Designing a nanobody against a response regulator

How can one binder suit a surface where oily side chains lie among both positive and negative charges? Burying nonpolar groups is generally favourable, but taking water away from a charge is costly unless a partner replaces it. That is the problem posed by this target, a response regulator, at a site built from helices and loops.

The target sequence: MKVLLVDDEIEFVTTLSNRLGMRGIKTDVAYDGEQALERVKKDEPDVIVLDLKMPGLYGMEVLRRLSKTNPKIQVVILTGHGTDSDEEEAKRLKAFGYLRKPTDIETLADRIRGAYQYKMEQIMTAATFAEAGEFDTAKEFAKGAESPKTVGELFKGEDKEGKK

The starting nanobody (VHH), 120 residues long: DVQLVESGGGLVQPGGSLRLSCAASGDTISSYEMGWYRQAPGKQRELVATITSSGIPYYADSVKGRFTISRDNAKNTVYLQMNSLRPEDTAVYYCNALGPLGSDGGPGYWGQGTLVTVSS

Every structure and binding effect described here is a computational prediction, not a measurement. Each round is compared with the reference, the best design up to that point. Numbering runs sequentially along each chain and follows no antibody scheme. Target residues are always marked as such; all others belong to the binder, in its framework or its CDR loops.

Q: Round 1 makes T52→L + L98→N + G99→Y. In CDR2, T52 grazes target R23; in CDR3, L98 rests against target T15 and R19, and G99 brushes that same R19. Is this a gain or a loss for binding?

A: A predicted loss. The variant has no reliable placement on the target, so contacts cannot show which mutation is responsible.

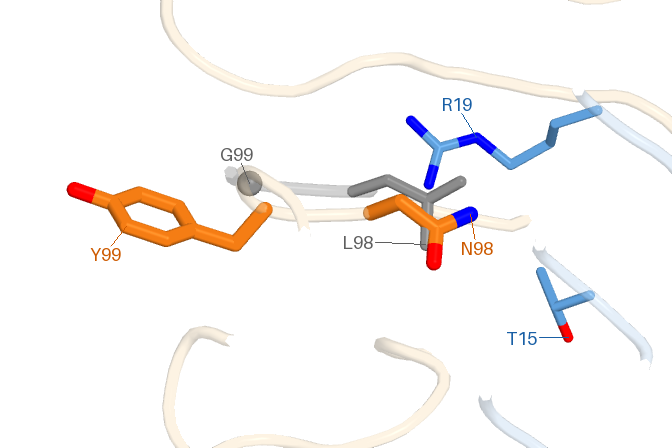
L98→N and G99→Y near target T15 and R19, with old side chains gray, new ones orange and target residues blue. Throughout, dashed lines are the polar contacts of just the one model drawn; the discussion ignores those that don't recur across predictions.

Q: Round 2 makes L98→Y + P100→L + G102→S in CDR3. L98 lies against target T15 and R19, P100 skims target P102, T103 and D104, and G102 skims target F12, K101 and P102. Which way does affinity shift?

A: Upward, by prediction, and this variant becomes the reference. L100 now sits firmly against the loop that proline only skimmed, and framework L47 adds contact with target R19. Y98 and S102 keep their predecessors' partners. Leucine's longer reach is a plausible cause, though no mutation is tested alone.

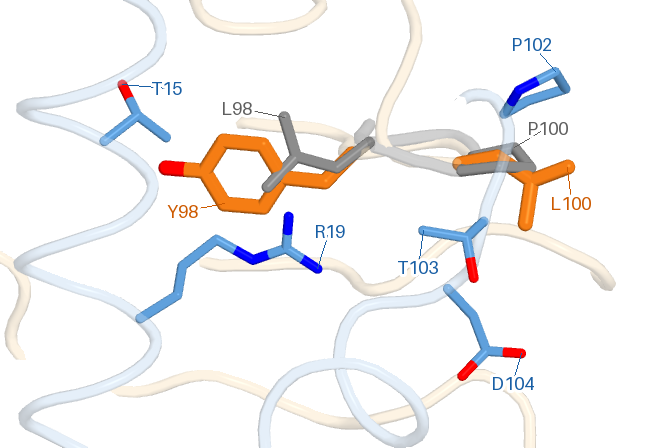
P100→L and L98→Y with target T15, R19, P102, T103 and D104.

Q: Round 3 makes E33→P in CDR1. E33 forms salt bridges with target R19 and R23, while lying near the like charge of target E106. What happens to complex formation?

A: It is predicted to be strongly disfavoured, and no dependable complex emerges. Proline cannot pair with the arginines and also restricts the backbone, costs that probably outweigh any relief of repulsion.

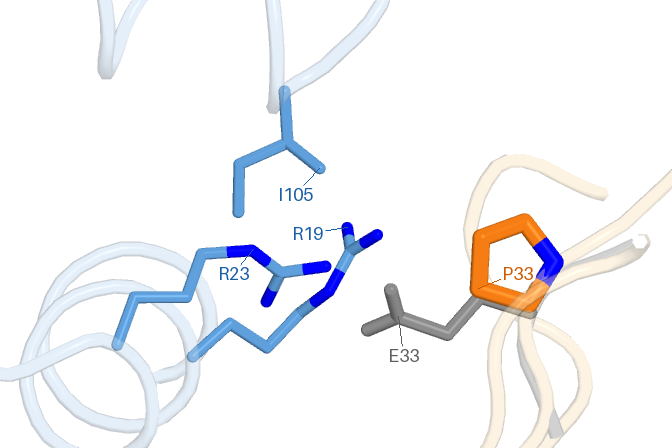
E33→P laid onto the earlier design's pose, with target R19, R23 and I105.

Q: Round 4 makes Y58→F + S102→E. Y58 in CDR2 leans on target M22 and R23, while S102 lightly meets target F12, K101 and P102. Which direction does binding move?

A: Sharply downward in the prediction, with the binder's position left uncertain. Losing the tyrosine hydroxyl could matter, as could bringing a new charge to the interface; the two cannot be separated here.

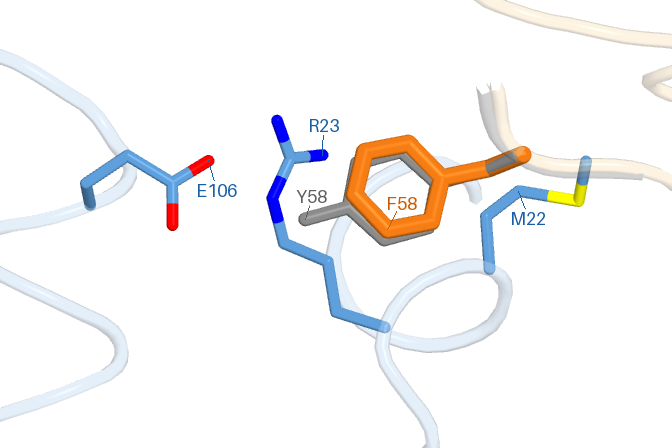
Y58→F laid onto the earlier design's pose, with target M22, R23 and E106.

Q: Round 5 makes Y59→V + S103→R. Y59 in CDR2 just reaches target M22, and S103 in CDR3 has faint contact with target E9, G80, H81 and K101. What is the expected outcome?

A: Binding is expected to be impaired relative to the reference. R103 gains a salt bridge with target E9, and V59 stays marginal. Arginine may be unwelcome near the positive target K101, or the loss of Y59 may outweigh the bridge. A new ion pair does not guarantee improvement.

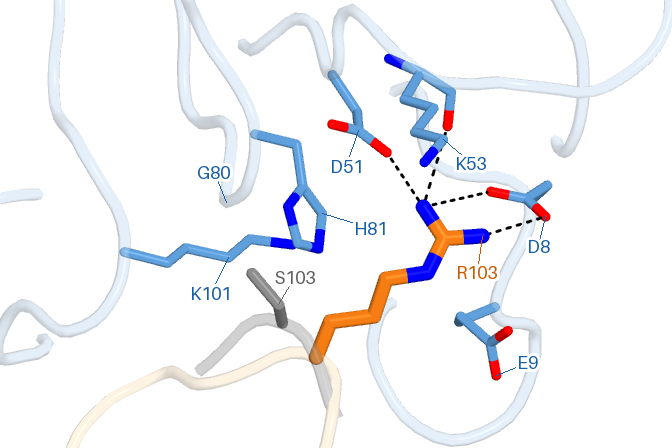
S103→R among target residues including E9, G80, H81 and K101.

Q: Round 6 makes L101→M in CDR3. L101 nestles among target F12, L16, T103, D104, I105 and L108, and its backbone hydrogen bonds to that of target T103. Gain or loss?

A: A large predicted loss, with no trustworthy bound arrangement. Methionine is also nonpolar, but it is longer, unbranched and more flexible, which suggests that this pocket selects for shape as well as oiliness.

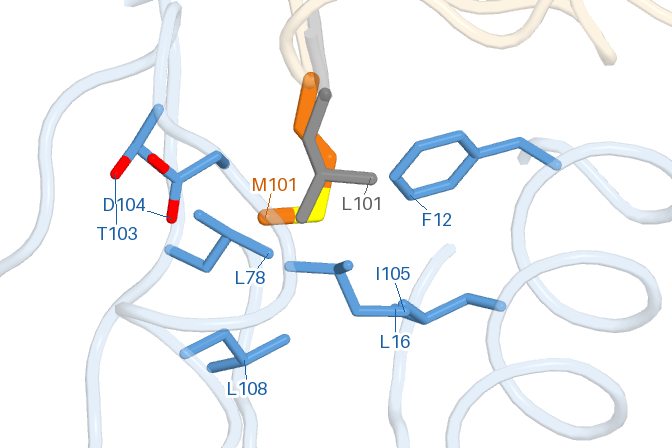
L101→M among target residues including F12, L16, I105 and L108.

Q: Round 7 makes T52→N. This threonine has only glancing contact with target R23 and E106. In which direction does affinity shift?

A: Upward; affinity is predicted to rise, and N52 joins the reference. It hydrogen bonds to target E106, Y58 now does so too, and framework A60 settles against target M22. The amide probably reaches the glutamate better than threonine's short hydroxyl arm, helping its neighbours into place.

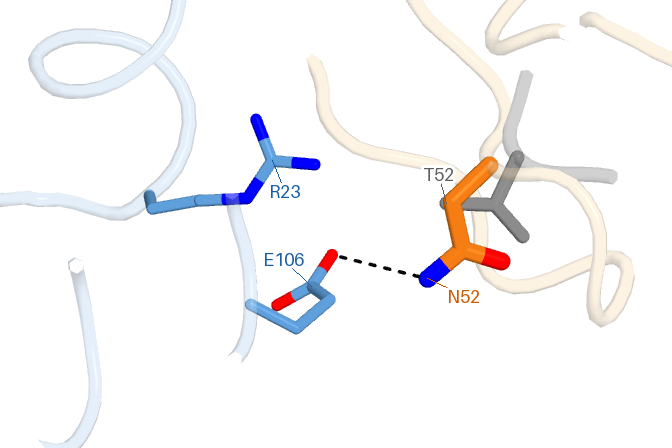
T52→N with target R23 and E106.

Q: Round 8 makes Y58→F + S103→N + G106→K. Y58 contacts target M22 and R23 and hydrogen bonds to target E106. S103 skirts target E9, G80, H81 and K101, and G106 in CDR3 has no consistent partner. How does complex formation respond?

A: It is predicted to be strongly disfavoured, and the binder cannot be placed with confidence. Phenylalanine lacks the hydroxyl that bonds to target E106, making it a suspect, but again it is not changed alone.

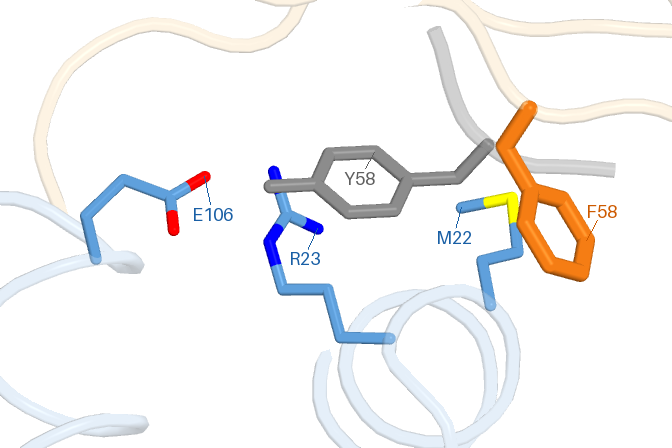
Y58→F with target M22, R23 and E106.

Q: Round 9 makes Y58→V + Y59→R. Y58 engages target M22, R23 and E106, whereas Y59 only brushes target M22. Which way does binding move?

A: Predicted binding moves far downward, without a settled geometry. Valine offers neither the ring nor the hydroxyl of Y58, a likely cost, although R59 may contribute too.

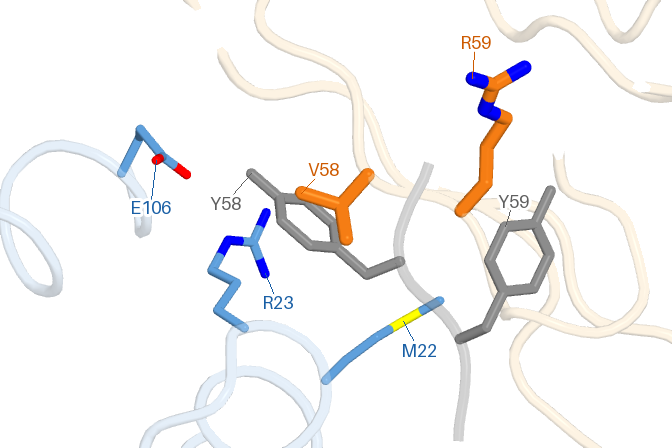
Y58→V and Y59→R with target M22, R23 and E106.

Q: Round 10 makes Y59→I alone, replacing a residue at the fringe of target M22. How should binding compare with the reference?

A: It is expected to be greatly impaired, and no reliable complex appears. The slight original contact does not explain this. Tyrosine may support the nanobody's own structure beside Y58, which would fit the setbacks with valine and arginine here.

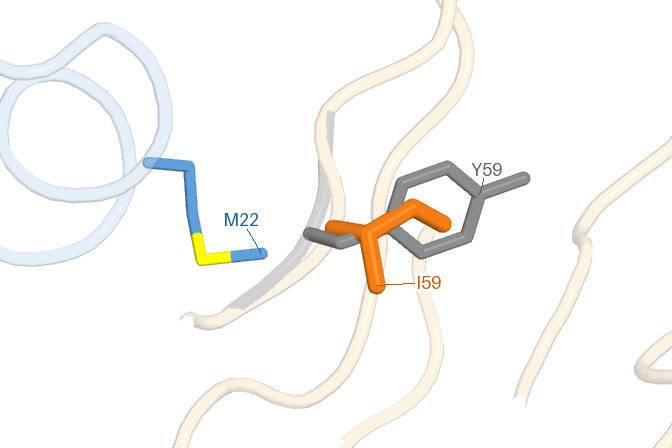
Y59→I laid onto the earlier design's pose, with target M22.

Q: Round 11 makes Y58→E + L101→Y. Y58 meets target M22, R23 and E106, and L101 fills the pocket lined by target F12, L16, I105 and L108. Is this a gain or a loss?

A: A large computed loss, with no clear binding position. Glutamate could repel target E106, and tyrosine could crowd the pocket; either or both may be at work.

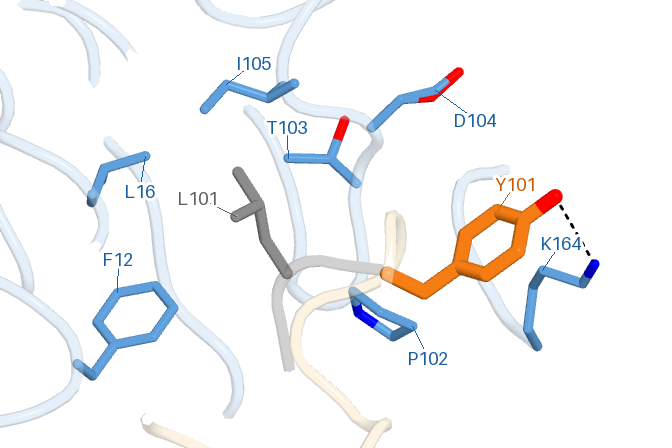
L101→Y among target residues including F12, L16, T103 and I105.

Q: Round 12 makes L101→R, at the leucine held between target F12, L16, I105 and L108. Where does affinity go?

A: Steeply downward, by prediction, and the variant finds no convincing placement. Burying a long, charged side chain among nonpolar residues would probably cost hydration with little in return.

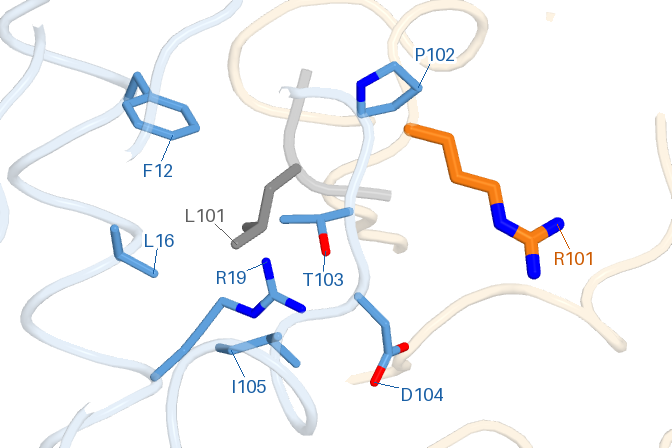
L101→R laid onto the earlier design's pose, with target residues including F12, L16, R19 and I105.

Q: Round 13 makes P107→F in CDR3, where proline rests on target E11. What is the effect on complex formation?

A: It is predicted to be strongly disfavoured. F107 lies against target E9 and F12 instead, and A60 loses contact with target M22. Proline may hold the loop in a useful shape, or the larger ring may shift the whole binder.

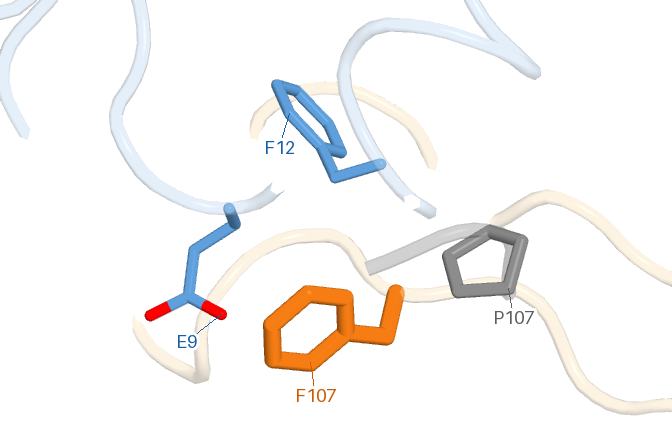
P107→F with target E9 and F12, the old binder laid onto the new pose.

Q: Round 14 makes Y98→Q + S103→D. Y98 presses against target T15 and R19, and S103 loosely borders target E9, G80, H81 and K101. Which direction does binding move?

A: Upward in the prediction, and both mutations enter the reference. Q98 keeps the same partners, while D103 hydrogen bonds to target H81 and forms a salt bridge with target K101. These bonds suggest that an acid suits this spot better than the arginine of round 5, though Q98 may share the credit.

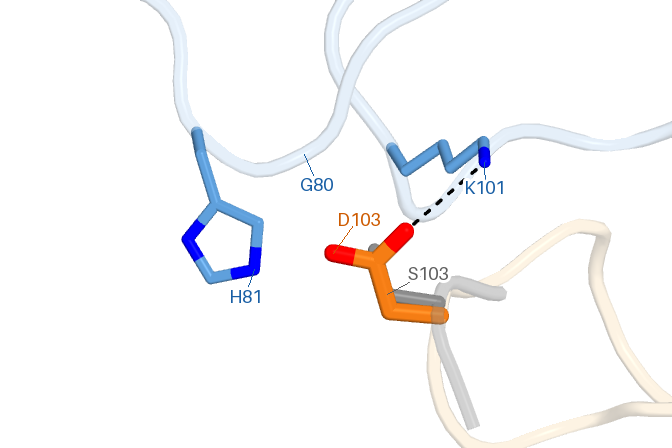
S103→D with target G80, H81 and K101.

Q: Round 15 makes L101→Y alone. The leucine contacts target F12, L16, T103, D104, I105 and L108. What is the expected binding outcome?

A: Binding is predicted to be greatly impaired. Y101 keeps target F12, L16 and T103, including the backbone hydrogen bond, but loses target D104, I105 and L108. E33 gains contact with target R19, while D103 loses its bridge to target K101. The ring seems unable to seat as leucine does, disturbing the loop nearby.

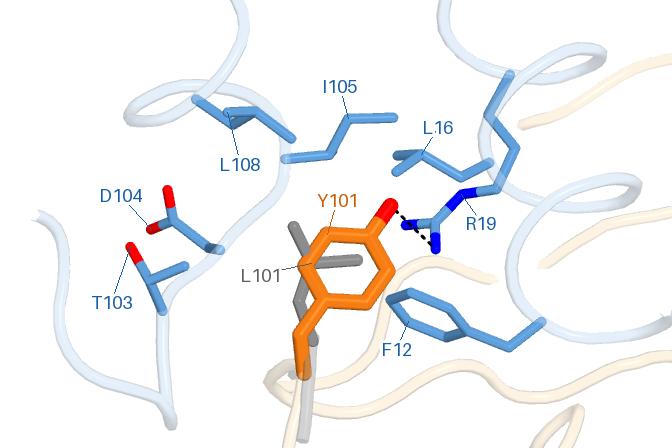
L101→Y with target residues including F12, L16, D104, I105 and L108.

Q: Round 16 makes T50→F + Y58→E + S102→M. T50 in CDR2 grazes target M22, Y58 engages target M22, R23 and E106, and S102 now rests on target P102. Gain or loss?

A: A large predicted loss. F50 covers target M22 and R23, but E58 and M102 make only faint contacts, and both hydrogen bonds to target E106 vanish. Q98 trades contact with target T15 for a hydrogen bond to target R19. The new ring apparently cannot make up for what is lost.

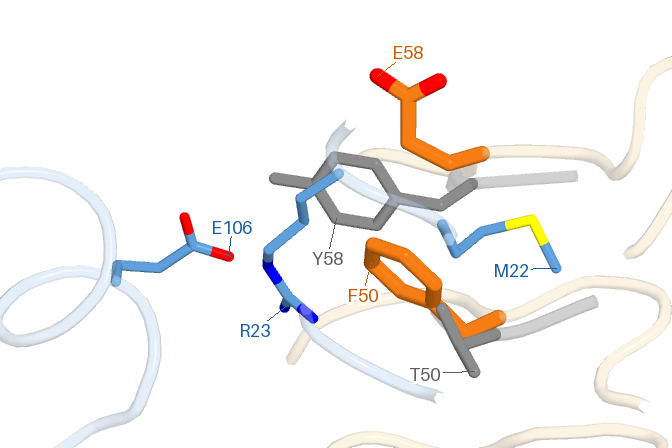
Y58→E and T50→F with target M22, R23 and E106.

Q: Round 17 makes L100→F + G106→L. L100 lies along target P102, T103 and D104, and G106 now just reaches target F12. Which way does affinity shift?

A: Downward; affinity is predicted to drop. F100 loses target P102, L106 finds no lasting partner, and Q98 leaves target T15. D103 gains contact with target K101 and a hydrogen bond to the backbone of target G80. The added bulk may rearrange CDR3 at a net cost.

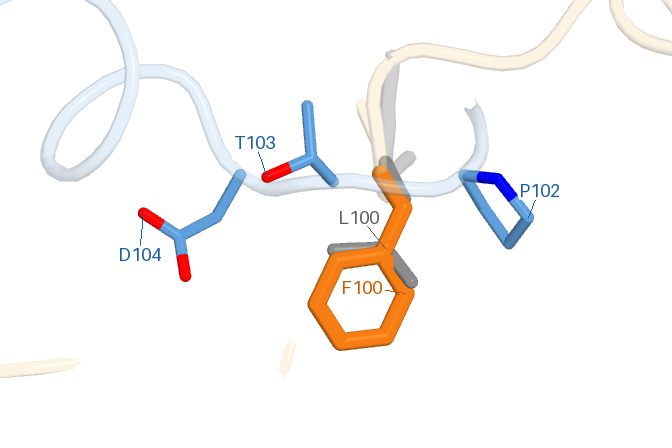
L100→F with target P102, T103 and D104.

Q: Round 18 makes E33→D + L100→S + G106→F. E33 pairs with target R19 and R23, L100 covers target P102, T103 and D104, and G106 skims target F12. How does complex formation fare?

A: It is predicted to be strongly disfavoured. D33 keeps both salt bridges, it and T50 press on target M22, and the backbones of Q98 and G99 hydrogen bond to target R19. However, S100 scarcely reaches the target loop, F106 has no stable partner, and L47 loses target N18, R19 and M22. Lost nonpolar contact plausibly outweighs the new bonds.

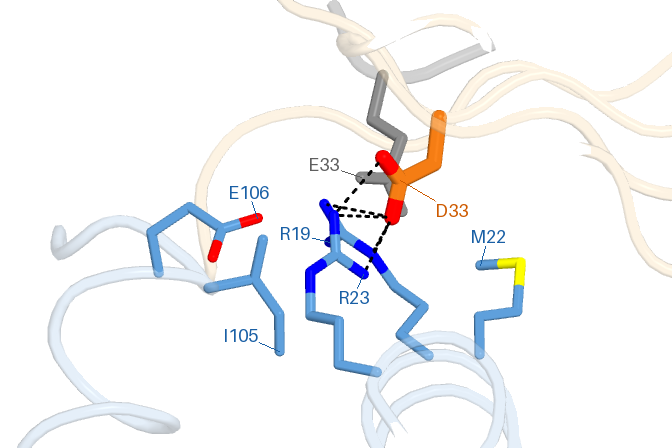
E33→D with target R19, M22, R23, I105 and E106.

The best design overall is the reference from round 14, which differs from the start by T52→N + L98→Q + P100→L + G102→S + S103→D. It is predicted to bind far better than the starting nanobody, with moderate confidence in the modelled interface.

Its sequence: DVQLVESGGGLVQPGGSLRLSCAASGDTISSYEMGWYRQAPGKQRELVATINSSGIPYYADSVKGRFTISRDNAKNTVYLQMNSLRPEDTAVYYCNAQGLLSDDGGPGYWGQGTLVTVSS

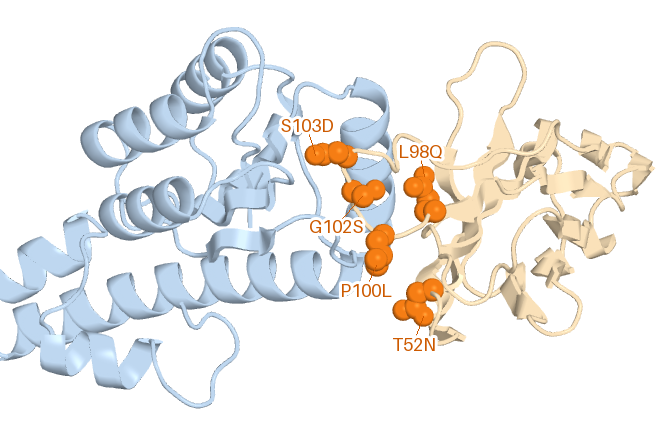
The whole final complex, with the target pale blue, the binder pale orange and side chains that differ from the start as orange spheres.

What does this target want from a binder? The predictions favour leucine at 101, filling the pocket of target F12, L16, I105 and L108; methionine, arginine and tyrosine each do far worse. Beside it, they favour leucine at 100 along target P102 to D104, accompanied by a small serine at 102. Position 98 seems more permissive, since leucine, tyrosine and glutamine all contact target T15 and R19.

Around that nonpolar centre, the predictions favour matched polar partners: glutamate at 33 for target R19 and R23, aspartate at 103 for target H81 and K101, and asparagine at 52 with tyrosine at 58 for target E106. The Y58 ring and framework L47 and A60 also cover target M22.

The predictions argue against replacing Y59 or P107, despite their modest contacts. Designs that replace Y58 or enlarge G106 also fare badly, although those mutations always come with others. Above all, they discourage adding bulk or a new bond at the expense of contacts that already fit.